# Designing a nanobody against a DsrH/TusB sulfur relay protein

A site that mixes exposed nonpolar side chains with acidic ones poses a chemical problem: a binder must shield the first from water without burying the second unpartnered. The chosen site on a DsrH/TusB family sulfur relay protein from Kangiella was of this kind, and the binder was a nanobody of 119 residues. All structures and binding outcomes here were predictions, with no measured affinities behind them.

Target sequence, possibly one domain of the protein: MKTLYILNNPQLFNQCSSAMNEEDALLLIENAVLLSDQLEPRPNYFVLEEDLIARGLNNNLEWQTKNYEGFVQLTLDCDKSVSWL

Starting nanobody: QVQLVESGGGLVQAGGSLRLSCAASGYTSRRYGMGWYRQAPGKERELVAGIMVRSGGTYYADSVKGRFTISRDNAKNTVYLQMNSLKPEDTAVYYCAALVDLGDVKLYWGQGTQVTVSS

This is the structural model for those sequences.
């Protein structure tokens, strides 16, 4: 089972990540996108592009970005999702 | 339950315009985004345009960039697709879909509206 975790609060990352299995996916949205500047990238870590742009962050970060289409695809690729908001 | 009601389809000559509407109702949880998809006879359903509800960030398929515009009215839970410079290749059933969290985030679909572009 592969779960998509959607996180908007950077203060909750440790709780969120401790709930995840290795095969699970993480999508950072809203203020949690600031974590992409602090944490090492992983193949299963994603960040919402629109929220990076809104905060003046650019696409030269090593994290994989997603837009609307990518968000939809993540939900289809996972068996379920949890909104950690 | 999630209900999506599309409207605005019809028959139009090539080069013409149509405006599709999709009103969403029936949920109390977070809506992340809405999009328009289309399916021509014998083809797979494809994403045409999408919009993130809170940020307003948009996506367009290459085949419609510059011709189609997605917009939203969050107060009405409605999205619109303005389709300009229509081509016969745009002929399809157009589906509205919403990405909604009802305990699990899923894509919910409308019934579809036919768009036919004659040459």
């Amino acid at each position: 089972m592969k779960t998509l975790y959607i996180l908007n609060n950077p203060q909750l990352f440790n709780q969120c990540s401790s709930a995840m299995n290795e095969e699970d996916a993480l999508l950072l949205i809203e203020n949690a996108v600031l974590l992409s500047d602090q944490l090492e990238p992983r193949p299963n870590y994603f960040v919402l592009e629109e929220d990076l742009i809104a905060r003046g962050l650019n696409n030269n970060l090593e994290w994989q970005t997603k837009n609307y289409e990518g968000f939809v695809q993540l939900t289809l690729d996972c068996d379920k999702s949890v909104s950690w908001l | 339950q999630v209900q999506l009601v599309e409207s605005g389809g019809g028959l139009v000559q090539a080069g013409g315009s149509l405006r599709l509407s999709c009103a969403a109702s029936g949920y109390t949880s977070r809506r992340y985004g809405m999009g328009w998809y289309r399916q021509a006879p014998g083809k797979e359903r494809e994403l045409v345009a999408g919009i993130m509800v809170r940020s307003g960030g948009t996506y367009y398929a290459d085949s419609v960039k510059g011709r189609f515009t997605i917009s939203r009215d969050n107060a009405k839970n409605t999205v619109y697709l303005q389709m300009n410079s229509l081509k016969p290749e745009d002929t399809a059933v157009y589906y509205c879909a919403a990405l909604v969290d009802l305990g699990d985030v899923k894509l919910y679909w409308g019934q579809g509206t036919q768009v036919t572009v004659s040459s």

Numbering runs sequentially along each chain, rather than by an antibody convention. At the start, the nanobody's binding loops, CDR1, CDR2 and CDR3, all met the target. Its framework contributed too, with Tyr37 hydrogen bonding to target Tyr68 and Leu47 resting against target Tyr68 and Glu69. Each variant was built on the running best and compared with it, and substitutions always refer to the nanobody.

## 1. Position 33

With lysine in place of Gly33 in CDR1, predicted binding deteriorated sharply. The glycine had only grazed target Tyr68, and the variant could not be placed on the target with confidence. A long, charged side chain probably found no room beside that ring. The starting design remained the running best.

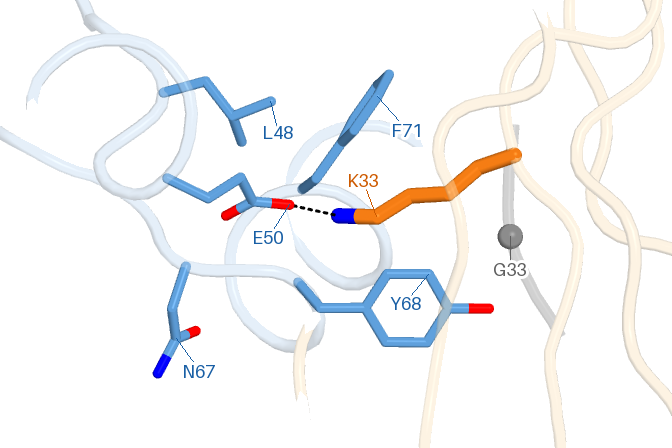
Lysine in place of Gly33 near target Tyr68 and Phe71, with the old residue gray, the new one orange and the target's residues blue. Throughout, dashed lines are the polar contacts of just the one model drawn; the text goes by what most predictions agree on, which may be fewer bonds.

## 2. Positions 59, 104 and 105

This variant had tryptophan in place of Tyr59, glutamate in place of Asp104 and asparagine in place of Val105. Its predicted engagement with the target faded, and it was set aside.

In CDR2, Trp59 kept the tyrosine's contact with target Glu69 and added Asn67 and Tyr68. In CDR3, Asn105 hydrogen bonded to the target backbone at Thr75, Cys78, Lys80 and Ser81, where valine had packed against Thr75 and Ser81 and bonded to the latter through its backbone. However, Glu104 merely brushed target Asp79, giving up the aspartate's hold on Lys80 and Ser81, and binder Tyr37 lost its bond to Tyr68. New hydrogen bonds must repay the cost of displacing water, so these gains may not have covered the losses.

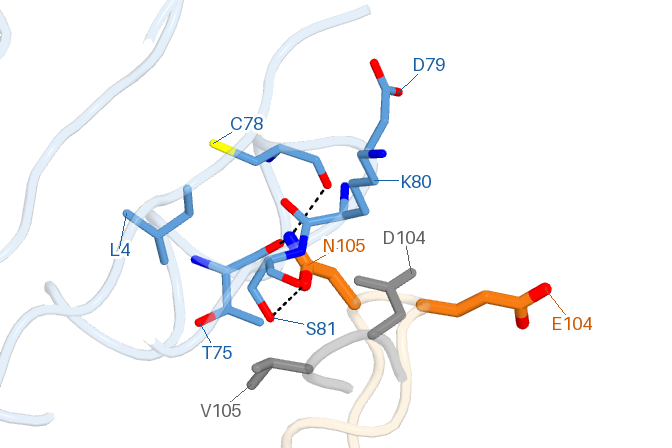
Asparagine in place of Val105 and glutamate in place of Asp104 near target Thr75, Lys80 and Ser81, with the old binder laid onto the new pose.

## 3. Positions 30, 32 and 104

Glycine in place of Arg30, phenylalanine in place of Tyr32 and glycine in place of Asp104 were predicted to leave the binder far less able to bind. No reliable pose emerged, and none was kept. Together they removed the side chains that had formed a salt bridge to target Glu30 and a hydrogen bond to Ser81, as well as the hydroxyl bonded to Ser83. Their separate costs could not be told apart.

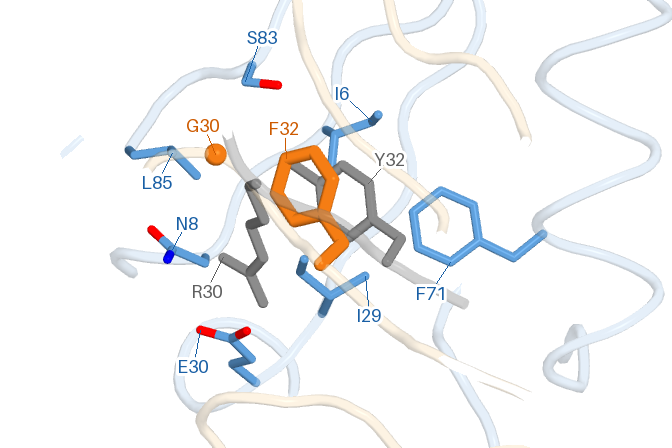
Phenylalanine in place of Tyr32 and glycine in place of Arg30, with target Ile29, Glu30, Phe71 and Ser83.

## 4. Position 99

According to the structural model, isoleucine in place of Leu99 in CDR3 greatly decreased binding, so leucine stayed. Leucine had lain against target Phe71 and Thr75, whereas isoleucine met Tyr68, Phe71 and Val72 in a shifted pose. Binder Tyr37 lost its bond to Tyr68, and binder Asp104 lost its packing on Lys80 and a bond to Ser81. Isoleucine branches closer to the backbone than its isomer, and that difference in shape plausibly disturbed the wider fit.

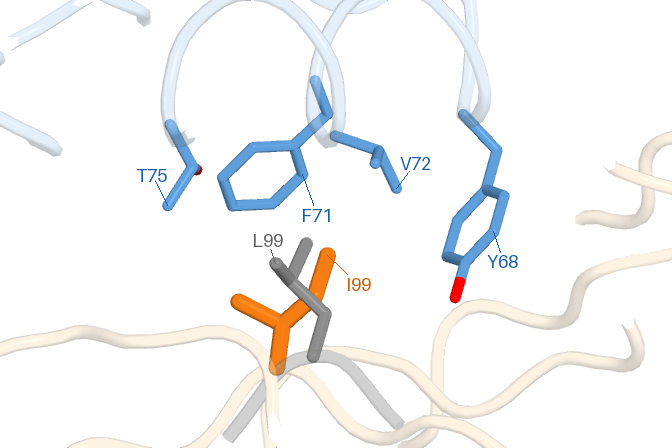
Isoleucine in place of Leu99, with target Tyr68, Phe71, Val72 and Thr75.

## 5. Position 57

Predicted affinity with glutamate in place of Gly57 in CDR2 turned out higher, and this variant became the running best.

Glycine had scarcely reached target Glu50. Glutamate packed against Glu49, despite bringing like charges together. Nearby, binder Ser55 gained hydrogen bonds to Glu50, and binder Met52 moved off Phe71 to contact Glu50. Binder Tyr32 lost its contact with Ile6 and its bond to Ser83. The benefit probably came from a closer seating of CDR2, since the charge itself should have been unfavorable.

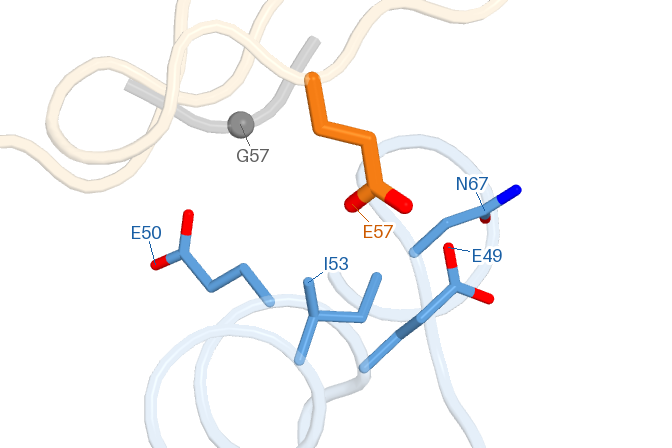
Glutamate in place of Gly57, with target Glu49, Glu50 and Ile53.

## 6. Positions 32, 52 and 59

With tryptophan in place of Tyr32, leucine in place of Met52 and lysine in place of Tyr59, modelled binding deteriorated severely. Tyr32 had covered target Ile29 and Phe71, Met52 had fitted among Leu48, Glu50 and Tyr68, and Tyr59 had leaned on Glu69. Lysine might have complemented that glutamate, but the variant had no dependable pose in which to judge it. Reshaping several packing residues at once may have spoiled the fit, and all were discarded.

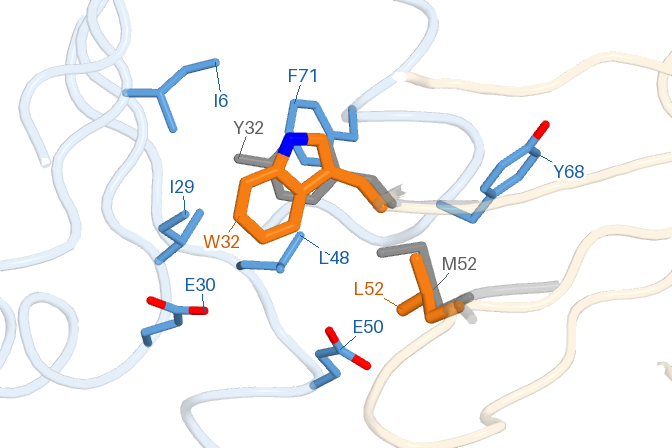
Leucine in place of Met52 and tryptophan in place of Tyr32, with target Ile29, Leu48, Glu50, Tyr68 and Phe71.

## 7. Position 50

With asparagine in place of Gly50 in CDR2, the variant's expected engagement fell steeply, so glycine was retained. Like Gly33, it had made only glancing contact with target Tyr68, and its replacement left the binding arrangement unresolved. The inference was that these glycines supplied clearance for the ring.

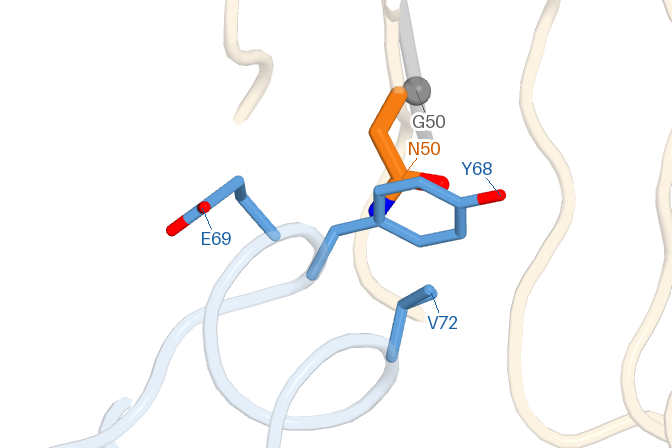
Asparagine in place of Gly50 near target Tyr68, Glu69 and Val72, with the variant laid onto the earlier design's pose.

## 8. Position 32

Proline in place of Tyr32 was predicted to leave the binder much less able to bind, and was dropped. No convincing complex formed in the model. Proline probably could not span target Ile29 and Phe71 as the aromatic ring had, and its constrained backbone may also have distorted CDR1.

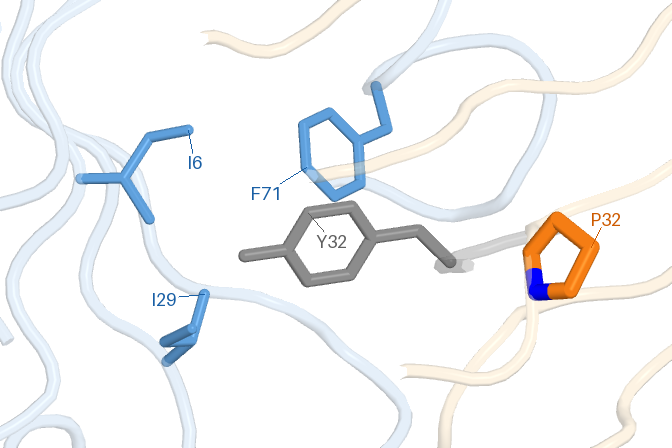
Proline in place of Tyr32 near target Ile6, Ile29 and Phe71, with the variant laid onto the earlier design's pose.

## 9. Positions 57, 101 and 104

In the model, alanine in place of Glu57, asparagine in place of Asp101 and glycine in place of Asp104 decreased binding substantially. The pose became uncertain, and the running best stood. The original residues had contacted target Glu49, Ser83, and Lys80 with Ser81, respectively. Alanine removed a clash of charges, but any benefit may have been outweighed by weakening CDR3's hold on the target strand.

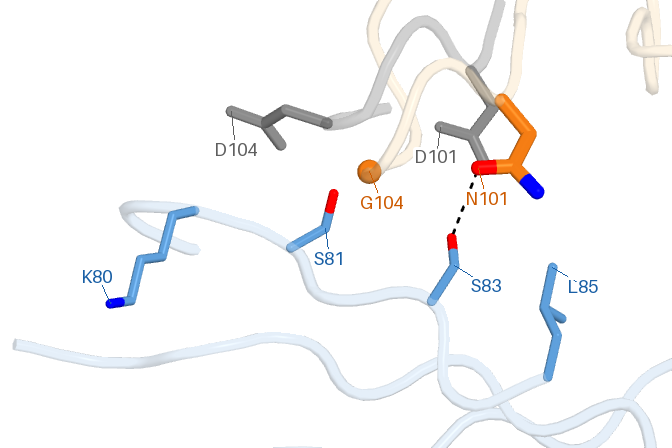
Glycine in place of Asp104 and asparagine in place of Asp101, with target Lys80, Ser81 and Ser83.

## 10. Positions 30, 104 and 105

With tyrosine in place of Arg30, glutamine in place of Asp104 and isoleucine in place of Val105, computed affinity came out lower, and the variant was not adopted.

Ile105 added target Phe71 and Thr75 to the valine's contacts, by then Ile6 and Ser81. Gln104 still touched Lys80 and bonded to the backbone of Ser81, but lost the bond to its side chain. Tyr30 found no lasting partner after giving up the salt bridge to Glu30, and binder Ser55 lost its backbone bond to Glu50. The extra nonpolar contact apparently did not make up for these polar losses.

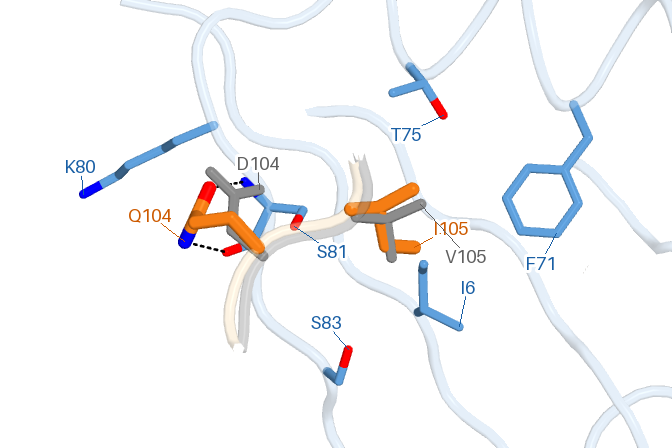
Isoleucine in place of Val105 and glutamine in place of Asp104, with target Ile6, Phe71, Thr75, Lys80 and Ser81.

## 11. Position 54

With tyrosine in place of Arg54 in CDR2, predicted binding deteriorated markedly, so arginine stayed. It had formed salt bridges with target Glu30 and Asp51, whereas tyrosine made no persistent contact. Binder Tyr59 gained a hydrogen bond to Glu69, but Tyr37 lost its bond to Tyr68 and Ser55 its backbone bond to Glu50. This single substitution suggested that the acidic patch needed a positive partner.

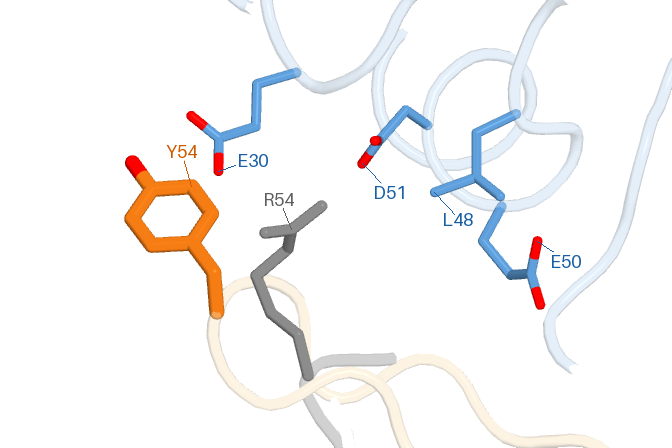
Tyrosine in place of Arg54, with target Glu30, Glu50 and Asp51.

## 12. Position 32

With methionine in place of Tyr32, the variant's modelled engagement weakened greatly, and it was rejected. Methionine kept contact with target Phe71 but not Ile29. Binder Gly103 gained a backbone bond to Ser83 and Leu107 reached Leu76, while the salt bridge from Arg30, the backbone bond from Ser55 and the packing of Asp104 disappeared. A flexible chain seemed a poor substitute for a broad, rigid ring.

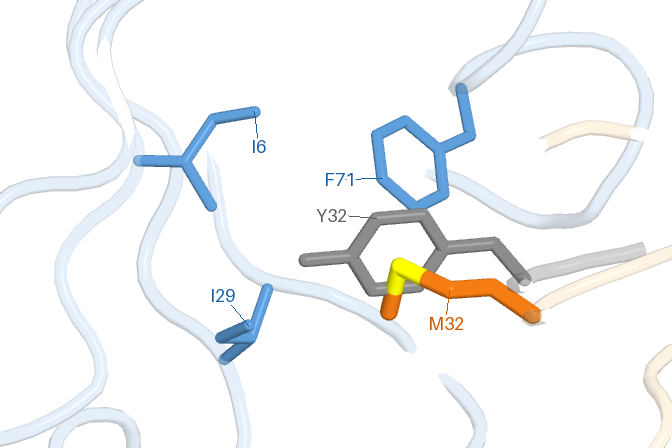
Methionine in place of Tyr32, with target Ile6, Ile29 and Phe71.

## 13. Positions 32, 104 and 106

Leucine in place of Tyr32, glycine in place of Asp104 and proline in place of Lys106 were expected to leave the binder far less able to bind. The model settled on no trustworthy pose, and the running best was unchanged. Lys106 had hardly touched target Thr75, though proline could have bent CDR3. Losing the ring over Ile29 and Phe71, or the side chain at Lys80 and Ser81, was also a plausible cause.

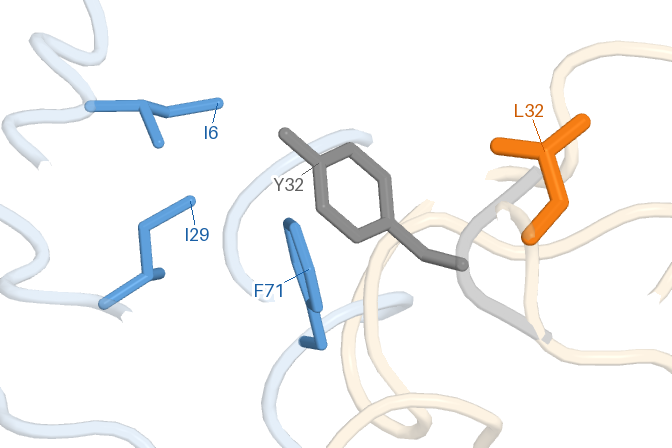
Leucine in place of Tyr32 near target Ile6, Ile29 and Phe71, with the variant laid onto the earlier design's pose.

## 14. Positions 32, 50 and 104

According to the model, tryptophan in place of Tyr32, methionine in place of Gly50 and glutamine in place of Asp104 decreased binding drastically. The variant could not be positioned reliably and was abandoned. It enlarged the residues facing target Phe71, Tyr68 and Ser81, respectively. Crowding at position 50 would agree with the asparagine result, although this combination did not isolate it.

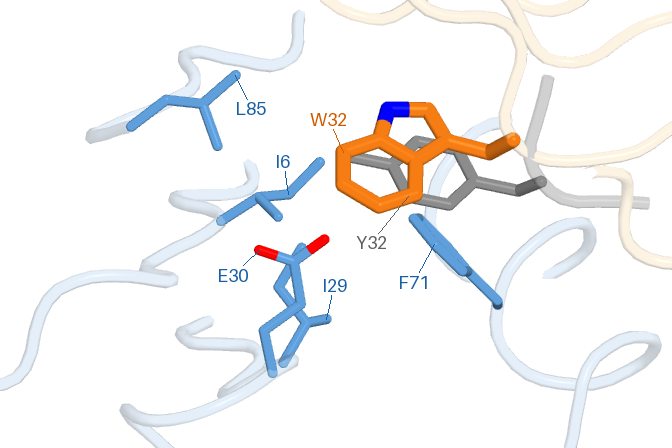
Tryptophan in place of Tyr32, with target Ile6, Ile29 and Phe71.

## 15. Positions 57, 97 and 104

With leucine in place of Glu57, glycine in place of Ala97 and asparagine in place of Asp104, predicted affinity turned out higher, making this the running best.

Leu57 packed against target Glu50 and ended the glutamate's close approach to the like charge of Glu49. Asn104, nearly the same shape as aspartate, preserved the contacts with Lys80 and Ser81. Gly97 in CDR3 only skimmed Tyr68, as alanine had, and binder Leu107 lost contact with Val72. Relief of repulsion was a reasonable explanation, but no substitution could be credited alone.

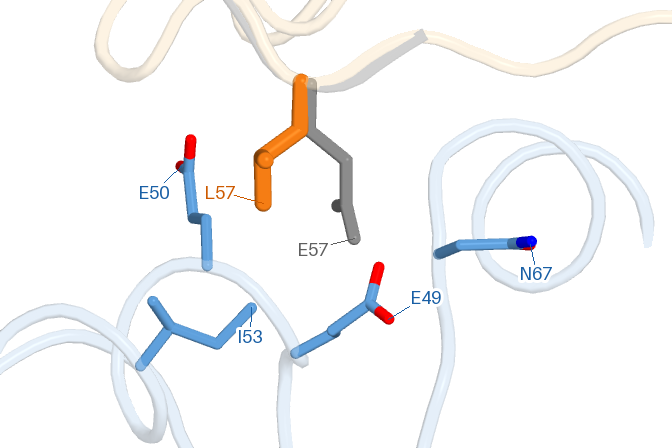
Leucine in place of Glu57, with target Glu49, Glu50 and Ile53.

## 16. Positions 52, 57 and 59

With histidine in place of Met52, arginine in place of Leu57 and lysine in place of Tyr59, predicted binding deteriorated heavily, and none was carried forward. The old residues had packed against target Leu48, Glu50, Tyr68 and Glu69, and the new set yielded no credible pose. Positive charge near glutamates apparently could not replace that fit.

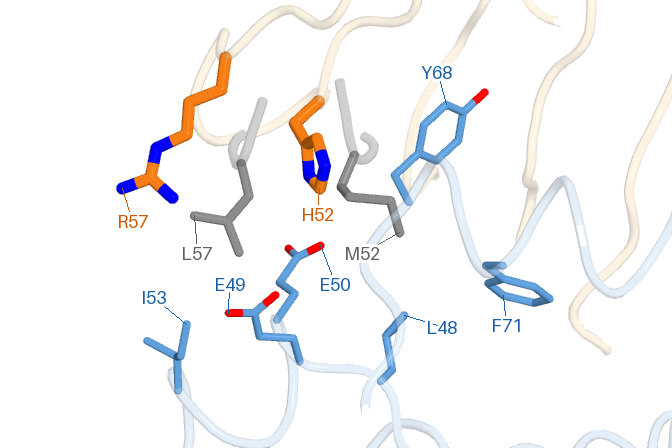
Histidine in place of Met52 and arginine in place of Leu57, with target Leu48, Glu49, Glu50 and Tyr68.

## What the predictions favored

The overall best was variant 15, which differed from the start by Leu57, Gly97 and Asn104. It had a confidently modelled interface and far better predicted binding than the starting design.

Final nanobody: QVQLVESGGGLVQAGGSLRLSCAASGYTSRRYGMGWYRQAPGKERELVAGIMVRSGLTYYADSVKGRFTISRDNAKNTVYLQMNSLKPEDTAVYYCGALVDLGNVKLYWGQGTQVTVSS

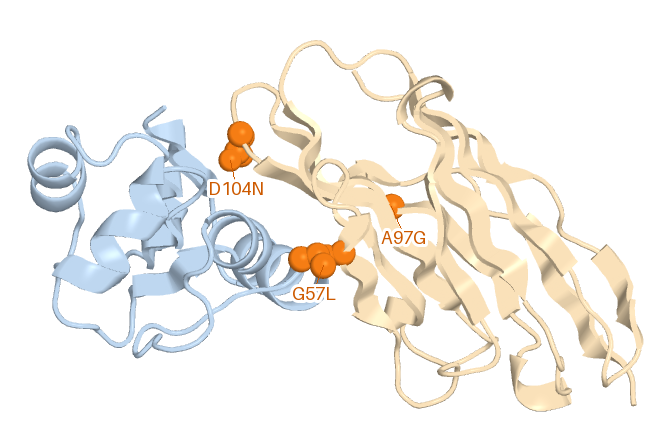
The final complex, with the target pale blue, the binder pale orange and the side chains that differ from the start as orange spheres.

On the target's nonpolar surface, the predictions favored binder Tyr32 over Ile29 and Phe71, and Leu99 against Phe71 and Thr75. Around target Tyr68, they favored glycines at binder positions 33 and 50, with hydrogen bonds from Tyr37 and the backbone of Gly35 retained.

Near the target's acidic residues, the favored binder offered Arg54 and Arg30 to Glu30, hydrogen bonds from Ser55, and packing from Met52, Leu57 and Tyr59. Along the target strand, it used a short polar side chain at position 104, aspartate or asparagine, together with Asp101 and Val105. Of these residues, Arg30, Met52, Tyr59, Asp101, Asp104 and Val105 were changed only in combinations, so their individual importance was less certain.

The predictions argued against filling the space beside target Tyr68, removing the ring at binder position 32, moving the branch at position 99, or giving up the charge at position 54.